Interviewer: The target is the Mu-like prophage FluMu N-terminal domain-containing protein from Enterobacterales.

Target sequence: MEKVIEITARREGFRRCGVAHSATTKEWPADAFTPEQLAVLKADPMLIVVERDKASGQNDAARGDELAAQLDTERQKVSELTAQLEEERQKVSELTAQLNAAQKTQKANKKEK

Starting minibinder: SDDDEIERLISTIIILLVITNRLIKAIKKRGSSSKAIRIITYLRKIRKILTSILIKLIKALSQ

The two are predicted to dock like this:
Amino acid sequence: MEKVIEITARREGFRRCGVAHSATTKEWPADAFTPEQLAVLKADPMLIVVERDKASGQNDAARGDELAAQLDTERQKVSELTAQLEEERQKVSELTAQLNAAQKTQKANKKEK
Amino acid sequence: SDDDEIERLISTIIILLVITNRLIKAIKKRGSSSKAIRIITYLRKIRKILTSILIKLIKALSQ
Repeated sequence: MEKVIEITARREGFRRCGVAHSATTKEWPADAFTPEQLAVLKADPMLIVVERDKASGQNDAARGDELAAQLDTERQKVSELTAQLEEERQKVSELTAQLNAAQKTQKANKKEK
Repeated sequence: SDDDEIERLISTIIILLVITNRLIKAIKKRGSSSKAIRIITYLRKIRKILTSILIKLIKALSQ
């Protein structure tokens, strides 16, 4: 068996061509669908259909690990930016308090005269 | 799923962008001291990075 068809649905249980497709990628033999059925599946925006050599399944697992690592990196960056934004929020609060106090002192000095 | 995690992160970034824009607006109203300018400059840097990450995540979700 040289080729397989990988089908992933955007929504679990989405039915097309008599099959309830999974949101998890499933492998099908190359002859599981007629050419007409395969054209319908490939055209459907709810399905991701990829024809692959069976050996490339190992490369897909490695690619999945890389995507997970990239997502983890972006999650960590967002967490760091959240902390940085909280620090800046404190600086804005402090500066606002300083400006309010300076205005009040200037008004008091004018009244004293 | 990865799509759910991506969507959650997008939502977080949108909230952070709203907060960032509100802080920039608030400090601009208070004046143009060198301290205020430094805070605004850093907030704009944070906004640029958050926007870059948001675009990457939206593209990843569209695939």

All structures and binding outcomes here are computed predictions, not measurements.

The first round is T20A, in binder helix 1. The starting design has no reliable pose, so Thr20's contacts are unknown. Is the replacement expected to enhance or reduce affinity?

Designer: It is expected to enhance it, and this becomes the baseline, the design we build on and compare against. Ala20 grazes target Leu85. A smaller, nonpolar side chain probably lets the helix settle against that leucine.

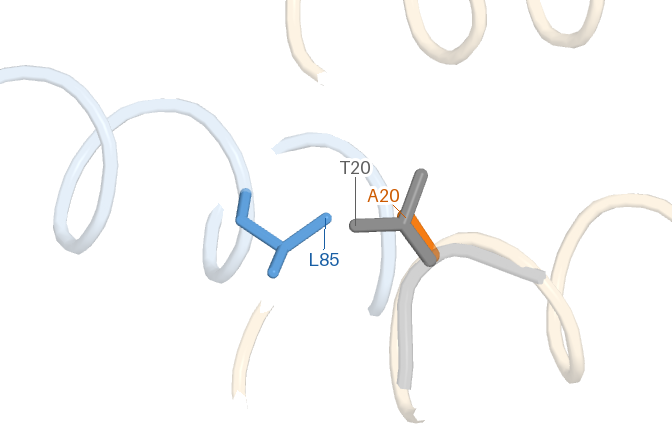
T20A beside target Leu85, with the old binder overlaid on the new pose, the old side chain gray, the new one orange and the target blue. Here and below, any dashes link polar atoms that lie close in one sampled model; only those that persist from model to model count as bonds in the text.

Interviewer: Binder Ile49, in helix 2, rests against target Leu81. True or false: I49G strengthens predicted binding.

Designer: True, and it joins the baseline. Gly49 hardly reaches target Leu81, but binder Ile46 gains contact with target Leu85. Removing bulk may let helix 2 sit closer.

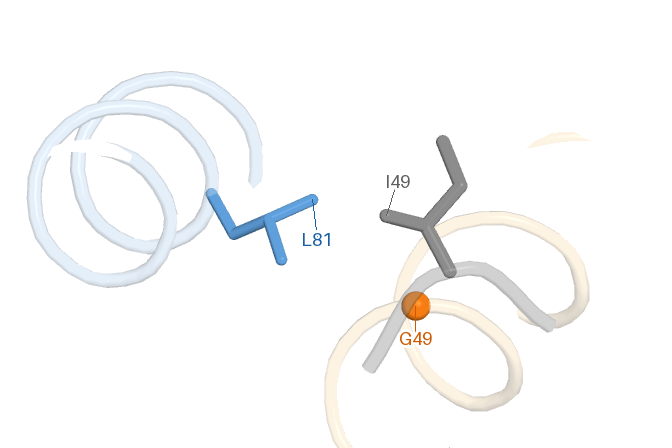
I49G beside target Leu81.

Interviewer: Binder Ile13 meets target Val78, binder Ile53 covers target Glu74, Lys77 and Val78, and binder Lys56 forms a salt bridge with that glutamate, close to that lysine. Do I13T, I53E and K56N improve or worsen predicted binding?

Designer: They worsen it, so the baseline stays. Thr13 only brushes the valine, Asn56 meets the glutamate without a salt bridge, and Glu53 brings negative charge near it. Binder Tyr42 and Ile46 also lose some packing. Repulsion and reduced nonpolar contact may both contribute.

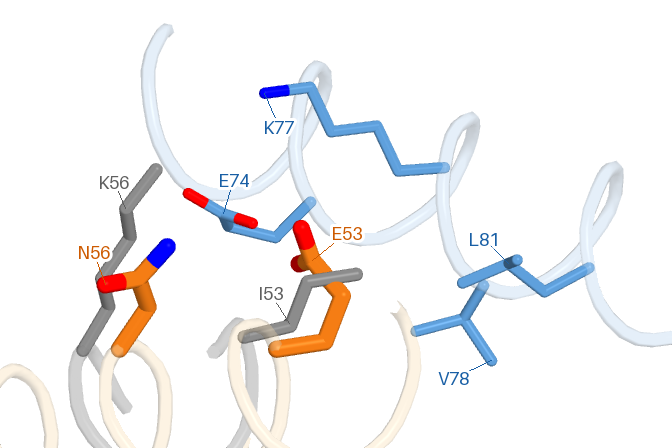
I53E and K56N with target Glu74, Lys77, Val78 and Leu81.

Interviewer: Binder Arg30, in helix 1, lies against target Leu99 and hydrogen-bonds to target Asn100. Is R30L beneficial, detrimental or neutral?

Designer: Detrimental in the prediction, so it is dropped. Leu30 contacts target Thr96 and Leu99, which apparently does not repay the lost hydrogen bond.

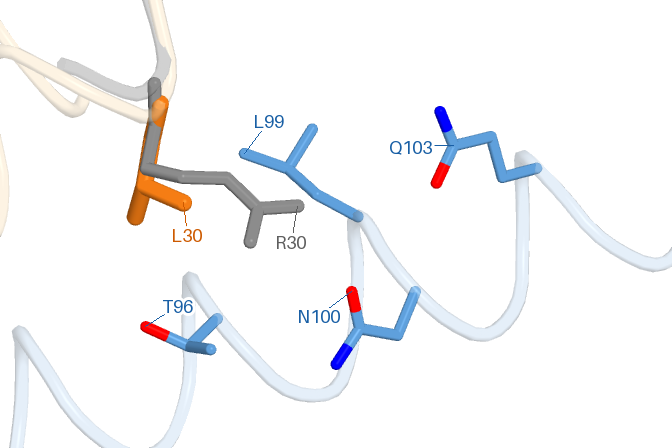
R30L with target Thr96, Leu99 and Asn100.

Interviewer: In binder helix 2, Lys35, Ile39 and Leu43 touch target Leu95, Lys91 and Glu88, respectively. Do K35F, I39R and L43F improve complementarity?

Designer: No, predicted binding is far worse, with no dependable pose, and the baseline holds. Arginine might repel target Lys91, or the rings might crowd the interface, but the effects cannot be separated.

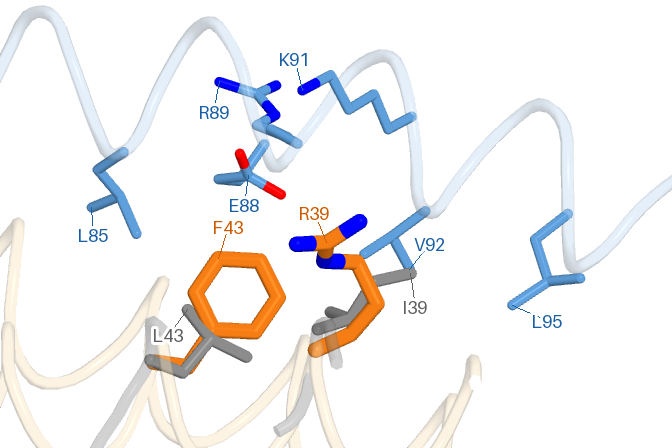
I39R and L43F with target Glu88, Lys91 and Leu95.

Interviewer: Binder Ala20 lightly touches target Leu85. Does A20L reduce affinity?

Designer: Yes, predicted affinity falls sharply and the pose becomes uncertain. Alanine stays. It outperforms both threonine and leucine, suggesting there is room for only a small side chain.

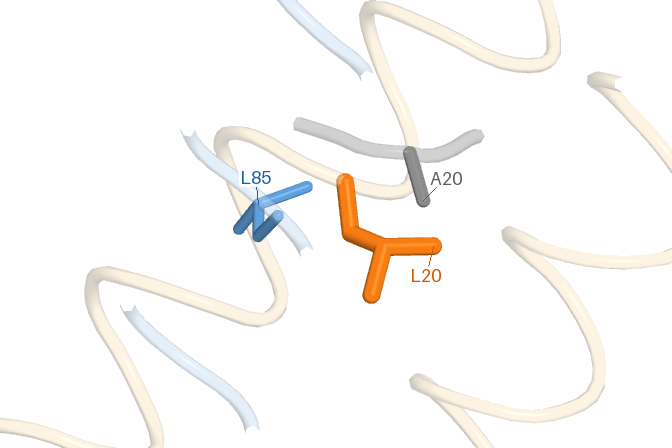
A20L beside target Leu85.

Interviewer: Binder Ile13 contacts target Val78, binder Leu16 target Thr82 and Leu85, and binder Lys35 target Leu95. Should I13R, L16R and K35E enhance or reduce affinity?

Designer: They are expected to reduce it greatly and are discarded. No reliable pose emerges, possibly because burying charges against a largely nonpolar surface is costly.

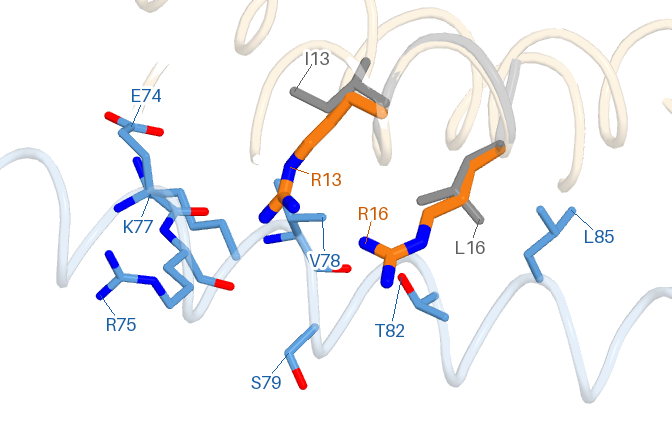
I13R and L16R overlaid on the baseline pose, with target Val78, Thr82 and Leu85.

Interviewer: Binder Ile13, in helix 1, sits against target Val78. True or false: I13F alone strengthens binding.

Designer: False; modelled binding is much weaker, with no trustworthy placement, so isoleucine stays. Phenylalanine is hydrophobic too, so the likely problem is its size or shape.

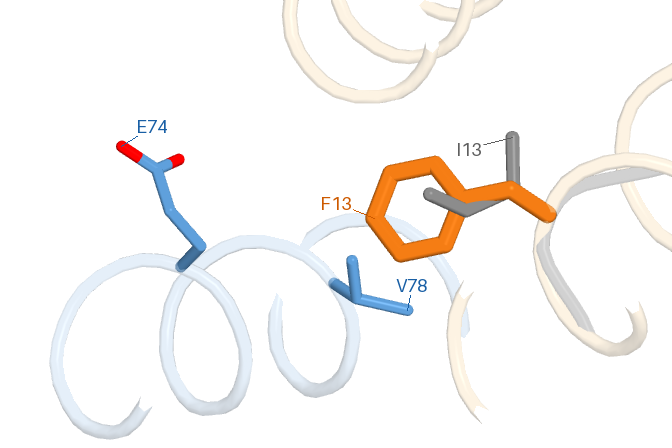
I13F overlaid on the baseline pose, with target Glu74 and Val78.

Interviewer: Binder Leu23 meets target Arg89 and Val92. Binder Ile46 spans target Leu81, Gln84 and Leu85, sharing Leu81 with binder Leu50. Do L23D, I46Y and L50W improve or worsen binding?

Designer: They worsen predicted binding severely and are set aside. With the pose unresolved, I can only suspect a buried aspartate or crowding around target Leu81.

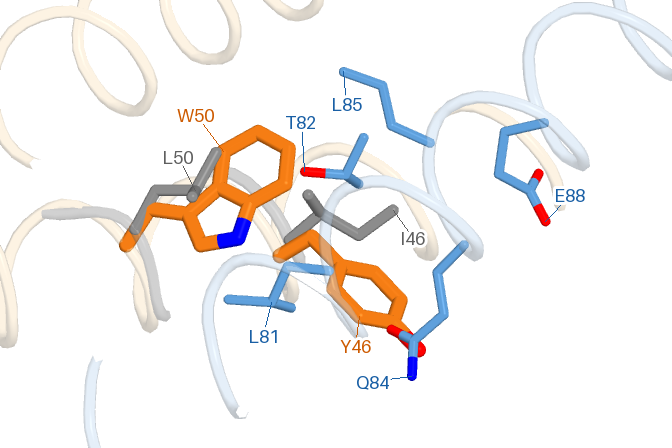
I46Y and L50W overlaid on the baseline pose, with target Leu81, Gln84 and Leu85.

Interviewer: Along binder helix 1, Leu16 touches target Thr82 and Leu85, Leu23 touches target Arg89 and Val92, and Arg30 touches target Leu99 and Asn100. Choose a label for L16A, L23W and R30Y: beneficial, detrimental or neutral.

Designer: About neutral in the prediction, so the baseline stands. Ala16 keeps only faint contact, Tyr30 retains target Leu99 but lacks the hydrogen bond, and binder Ile53 loses target Glu74. Trp23 additionally reaches target Leu85, perhaps offsetting those losses.

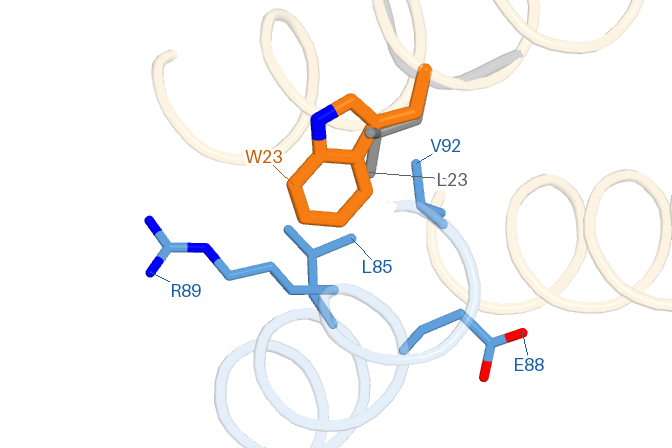
L23W with target Leu85, Arg89 and Val92, the old binder overlaid on the new pose.

Interviewer: Binder Thr12 skims target Val78. Binder Tyr42 hydrogen-bonds to target Gln84 and, like binder Leu43, leans on target Glu88. Do T12F, Y42D and L43D improve complementarity?

Designer: No, computed binding is far worse, without a credible pose, and none is kept. Two aspartates near target Glu88 could be repelled, though the added ring may also interfere.

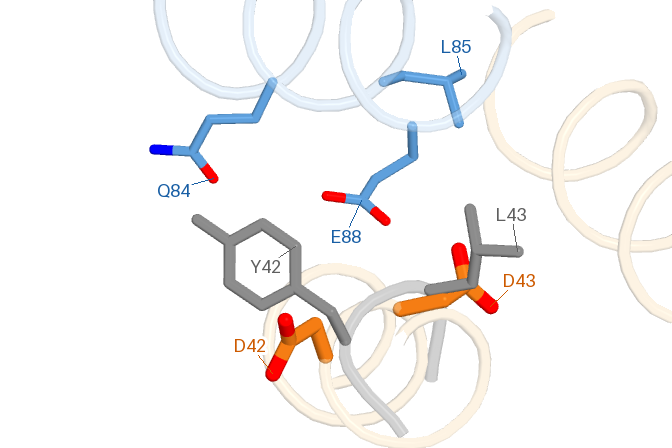
Y42D and L43D overlaid on the baseline pose, with target Gln84, Leu85 and Glu88.

Interviewer: Binder Glu5 forms a salt bridge with target Arg75 and touches target Leu71, which binder Leu57 grazes. Binder Arg30 engages target Leu99 and Asn100. Do E5A, R30K and L57N reduce affinity?

Designer: Yes, predicted affinity drops steeply, so the baseline remains. The binder cannot be placed reliably. Losing the salt bridge is one plausible cause, but no replacement is isolated.

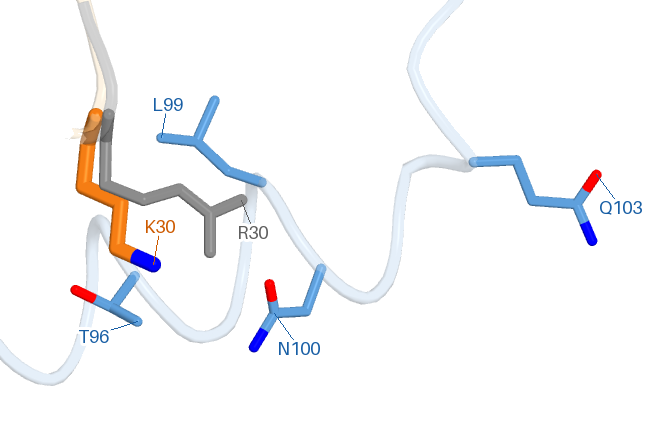
R30K with target Thr96, Leu99 and Asn100.

Interviewer: In binder helix 2, Ala36 brushes target Leu95, Lys56 pairs with target Glu74 near target Lys77, and Ala60 has no consistent partner. Should A36G, K56N and A60L enhance or reduce affinity?

Designer: They are expected to enhance it, and all enter the baseline. Gly36 still brushes its leucine, Asn56 hydrogen-bonds to target Glu74, and Leu60 skims target Leu67, Gln70 and Leu71. Binder Asp2, Ile19 and Leu57 gain contacts with target Leu71, Arg89 and Glu74, respectively. Broader contact and less repulsion between lysines may both help.

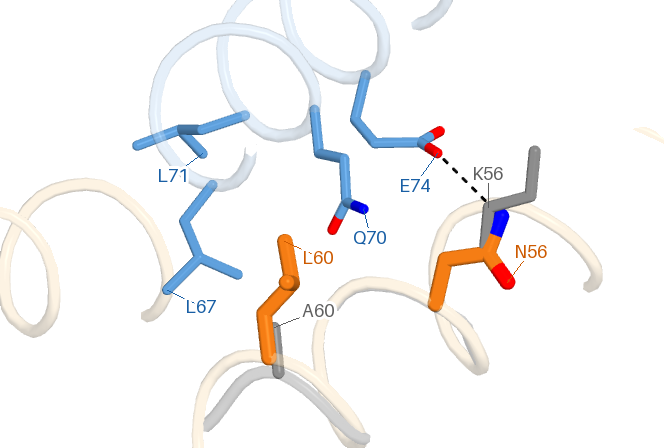
K56N and A60L with target Leu67, Gln70, Leu71 and Glu74, the old binder overlaid on the new pose.

Interviewer: Binder Ile53 lies across target Glu74, Lys77 and Val78. True or false: I53E by itself strengthens binding.

Designer: False; predicted binding weakens, and isoleucine stays. Glu53 keeps the lysine contact but loses the valine and sits near the glutamate, while binder Tyr42 loses its hold on target Gln84. Repulsion probably outweighs any attraction to the lysine.

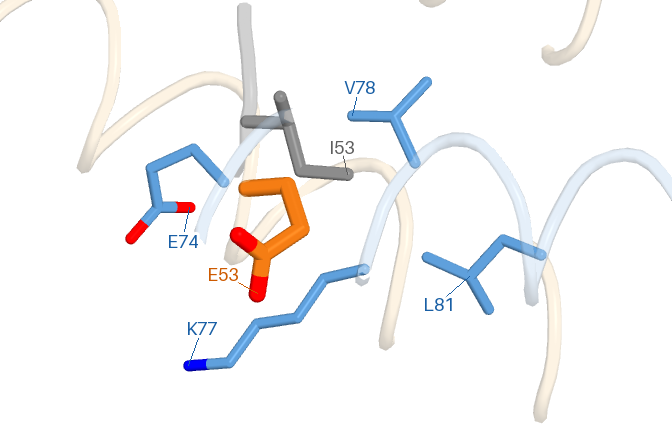
I53E with target Glu74, Lys77 and Val78.

Interviewer: Binder Glu5 engages target Leu71 and Arg75, binder Leu43 meets target Glu88, and Ile53 has those same partners. Do E5L, L43F and I53V improve or worsen binding?

Designer: They worsen it greatly in the prediction, leaving no convincing pose, and are dropped. Removing Glu5 and introducing Phe43 each appear in earlier large losses, but never alone, so the blame stays open.

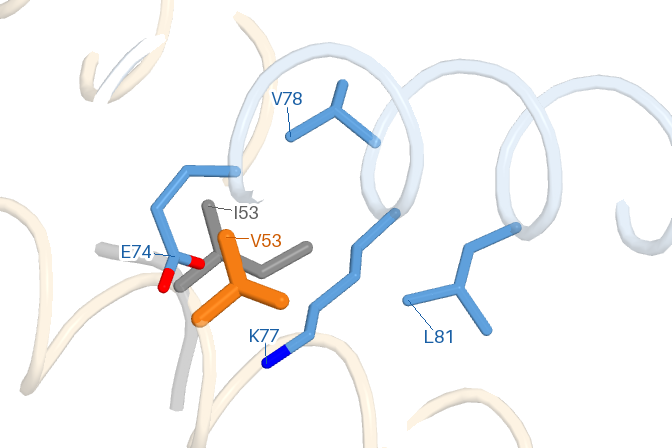
I53V with target Glu74, Lys77 and Val78.

Interviewer: Binder Leu57, in helix 2, now rests on target Glu74. Is L57Y beneficial, detrimental or neutral?

Designer: It is predicted to be strongly detrimental, so leucine remains. There is no dependable pose to explain why, but the ring may be too bulky.

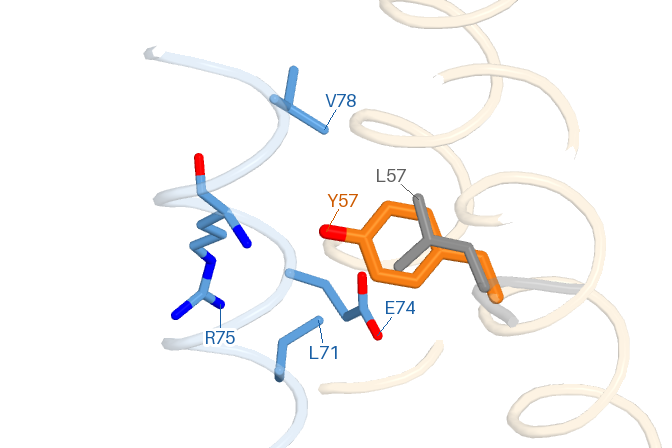
L57Y with target Leu71, Glu74, Arg75 and Val78.

Interviewer: Binder Asp2 touches target Leu71, while binder Ala26 in helix 1 and Ser52 in helix 2 lack lasting contacts. Do D2I, A26K and S52Q improve complementarity?

Designer: Yes, predicted binding improves, and all join the baseline. Ile2 covers target Leu67, Ala68 and Leu71, Lys26 grazes target Val92 and Thr96, and Gln52 still has no regular partner. Binder Leu9 gains contact with target Glu74. Swapping a charge for a hydrophobic group on that nonpolar patch is a plausible reason, though it is not isolated.

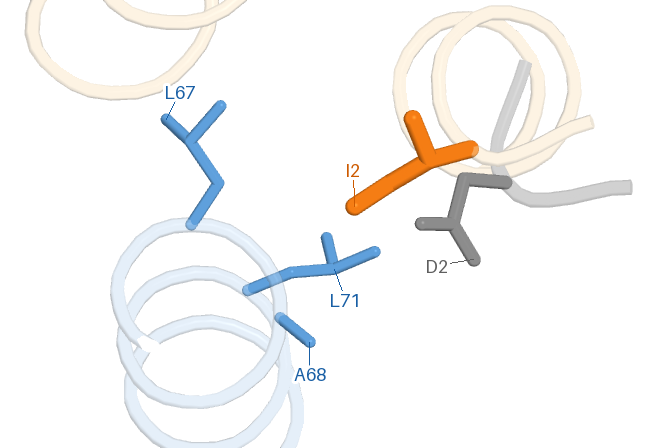
D2I with target Leu67, Ala68 and Leu71.

Interviewer: Binder Arg30 engages target Leu99 and Asn100, binder Lys35 skims target Glu94, Leu95 and Gln98, and binder Ile53 covers target Glu74, Lys77 and Val78. Do R30L, K35E and I53E reduce affinity?

Designer: Yes, predicted affinity falls a long way, and the baseline is unchanged. Leu30 meets target Thr96 and Leu99 without the hydrogen bond, Glu35 just reaches target Leu95, and Glu53 again approaches target Glu74. Binder Lys26 settles onto target Val92, but binder Tyr42 and Ile46 lose target Gln84 and Leu81, respectively. R30L and I53E each hurt alone, so their costs may add up.

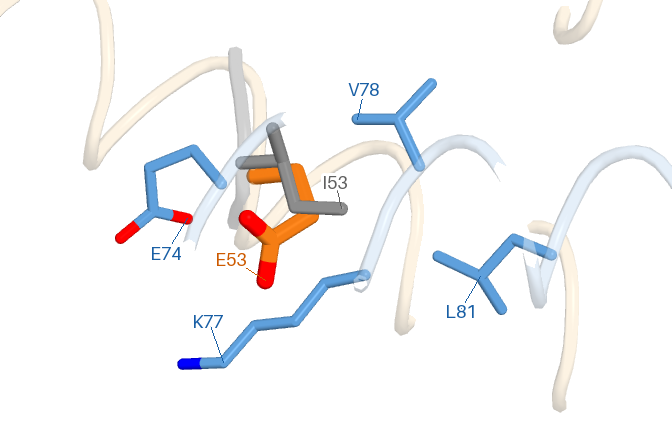
I53E with target Glu74, Lys77, Val78 and Leu81.

Interviewer: Which design is best overall?

Designer: The one carrying D2I, T20A, A26K, A36G, I49G, S52Q, K56N and A60L. It is predicted to bind far better than the start, with a confidently modelled interface.

Final sequence: SIDDEIERLISTIIILLVIANRLIKKIKKRGSSSKGIRIITYLRKIRKGLTQILINLIKLLSQ

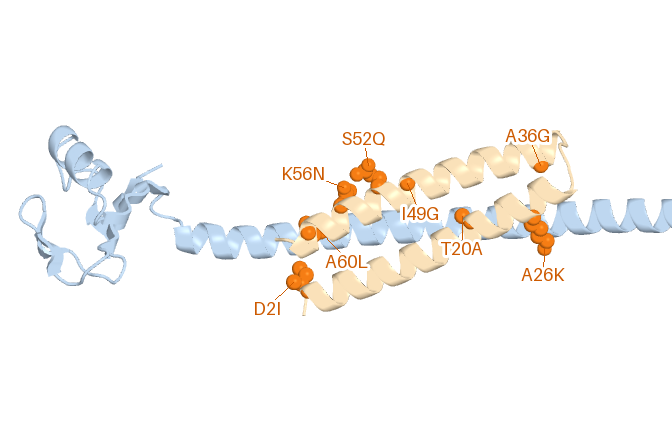
The final complex, with the target pale blue, the binder pale orange and side chains that differ from the start as orange spheres.

Interviewer: What does this target want from a binder?

Designer: The predictions favor two helices covering the target's long helical stripe of Leu67, Leu71, Val78, Leu81, Leu85 and Val92, along with its polar flanks. Leucines and isoleucines carry most of the contact, at binder positions 2, 6, 9, 13, 16, 19, 23 and 27 in helix 1, and 39, 43, 46, 50, 53, 57 and 60 in helix 2. Small residues are preferred at binder positions 20 and 49, opposite target leucines.

The favored design also pairs binder Glu5, Arg30, Tyr42 and Asn56 with target Arg75, Asn100, Gln84 and Glu74, respectively, through a salt bridge and hydrogen bonds.

On the binder, the predictions argue against bulk at 20, aromatic rings at 13 and 57, leucine at 30 and negative charge at 53. New charges along the nonpolar contact face also look risky, though that evidence comes from combined replacements.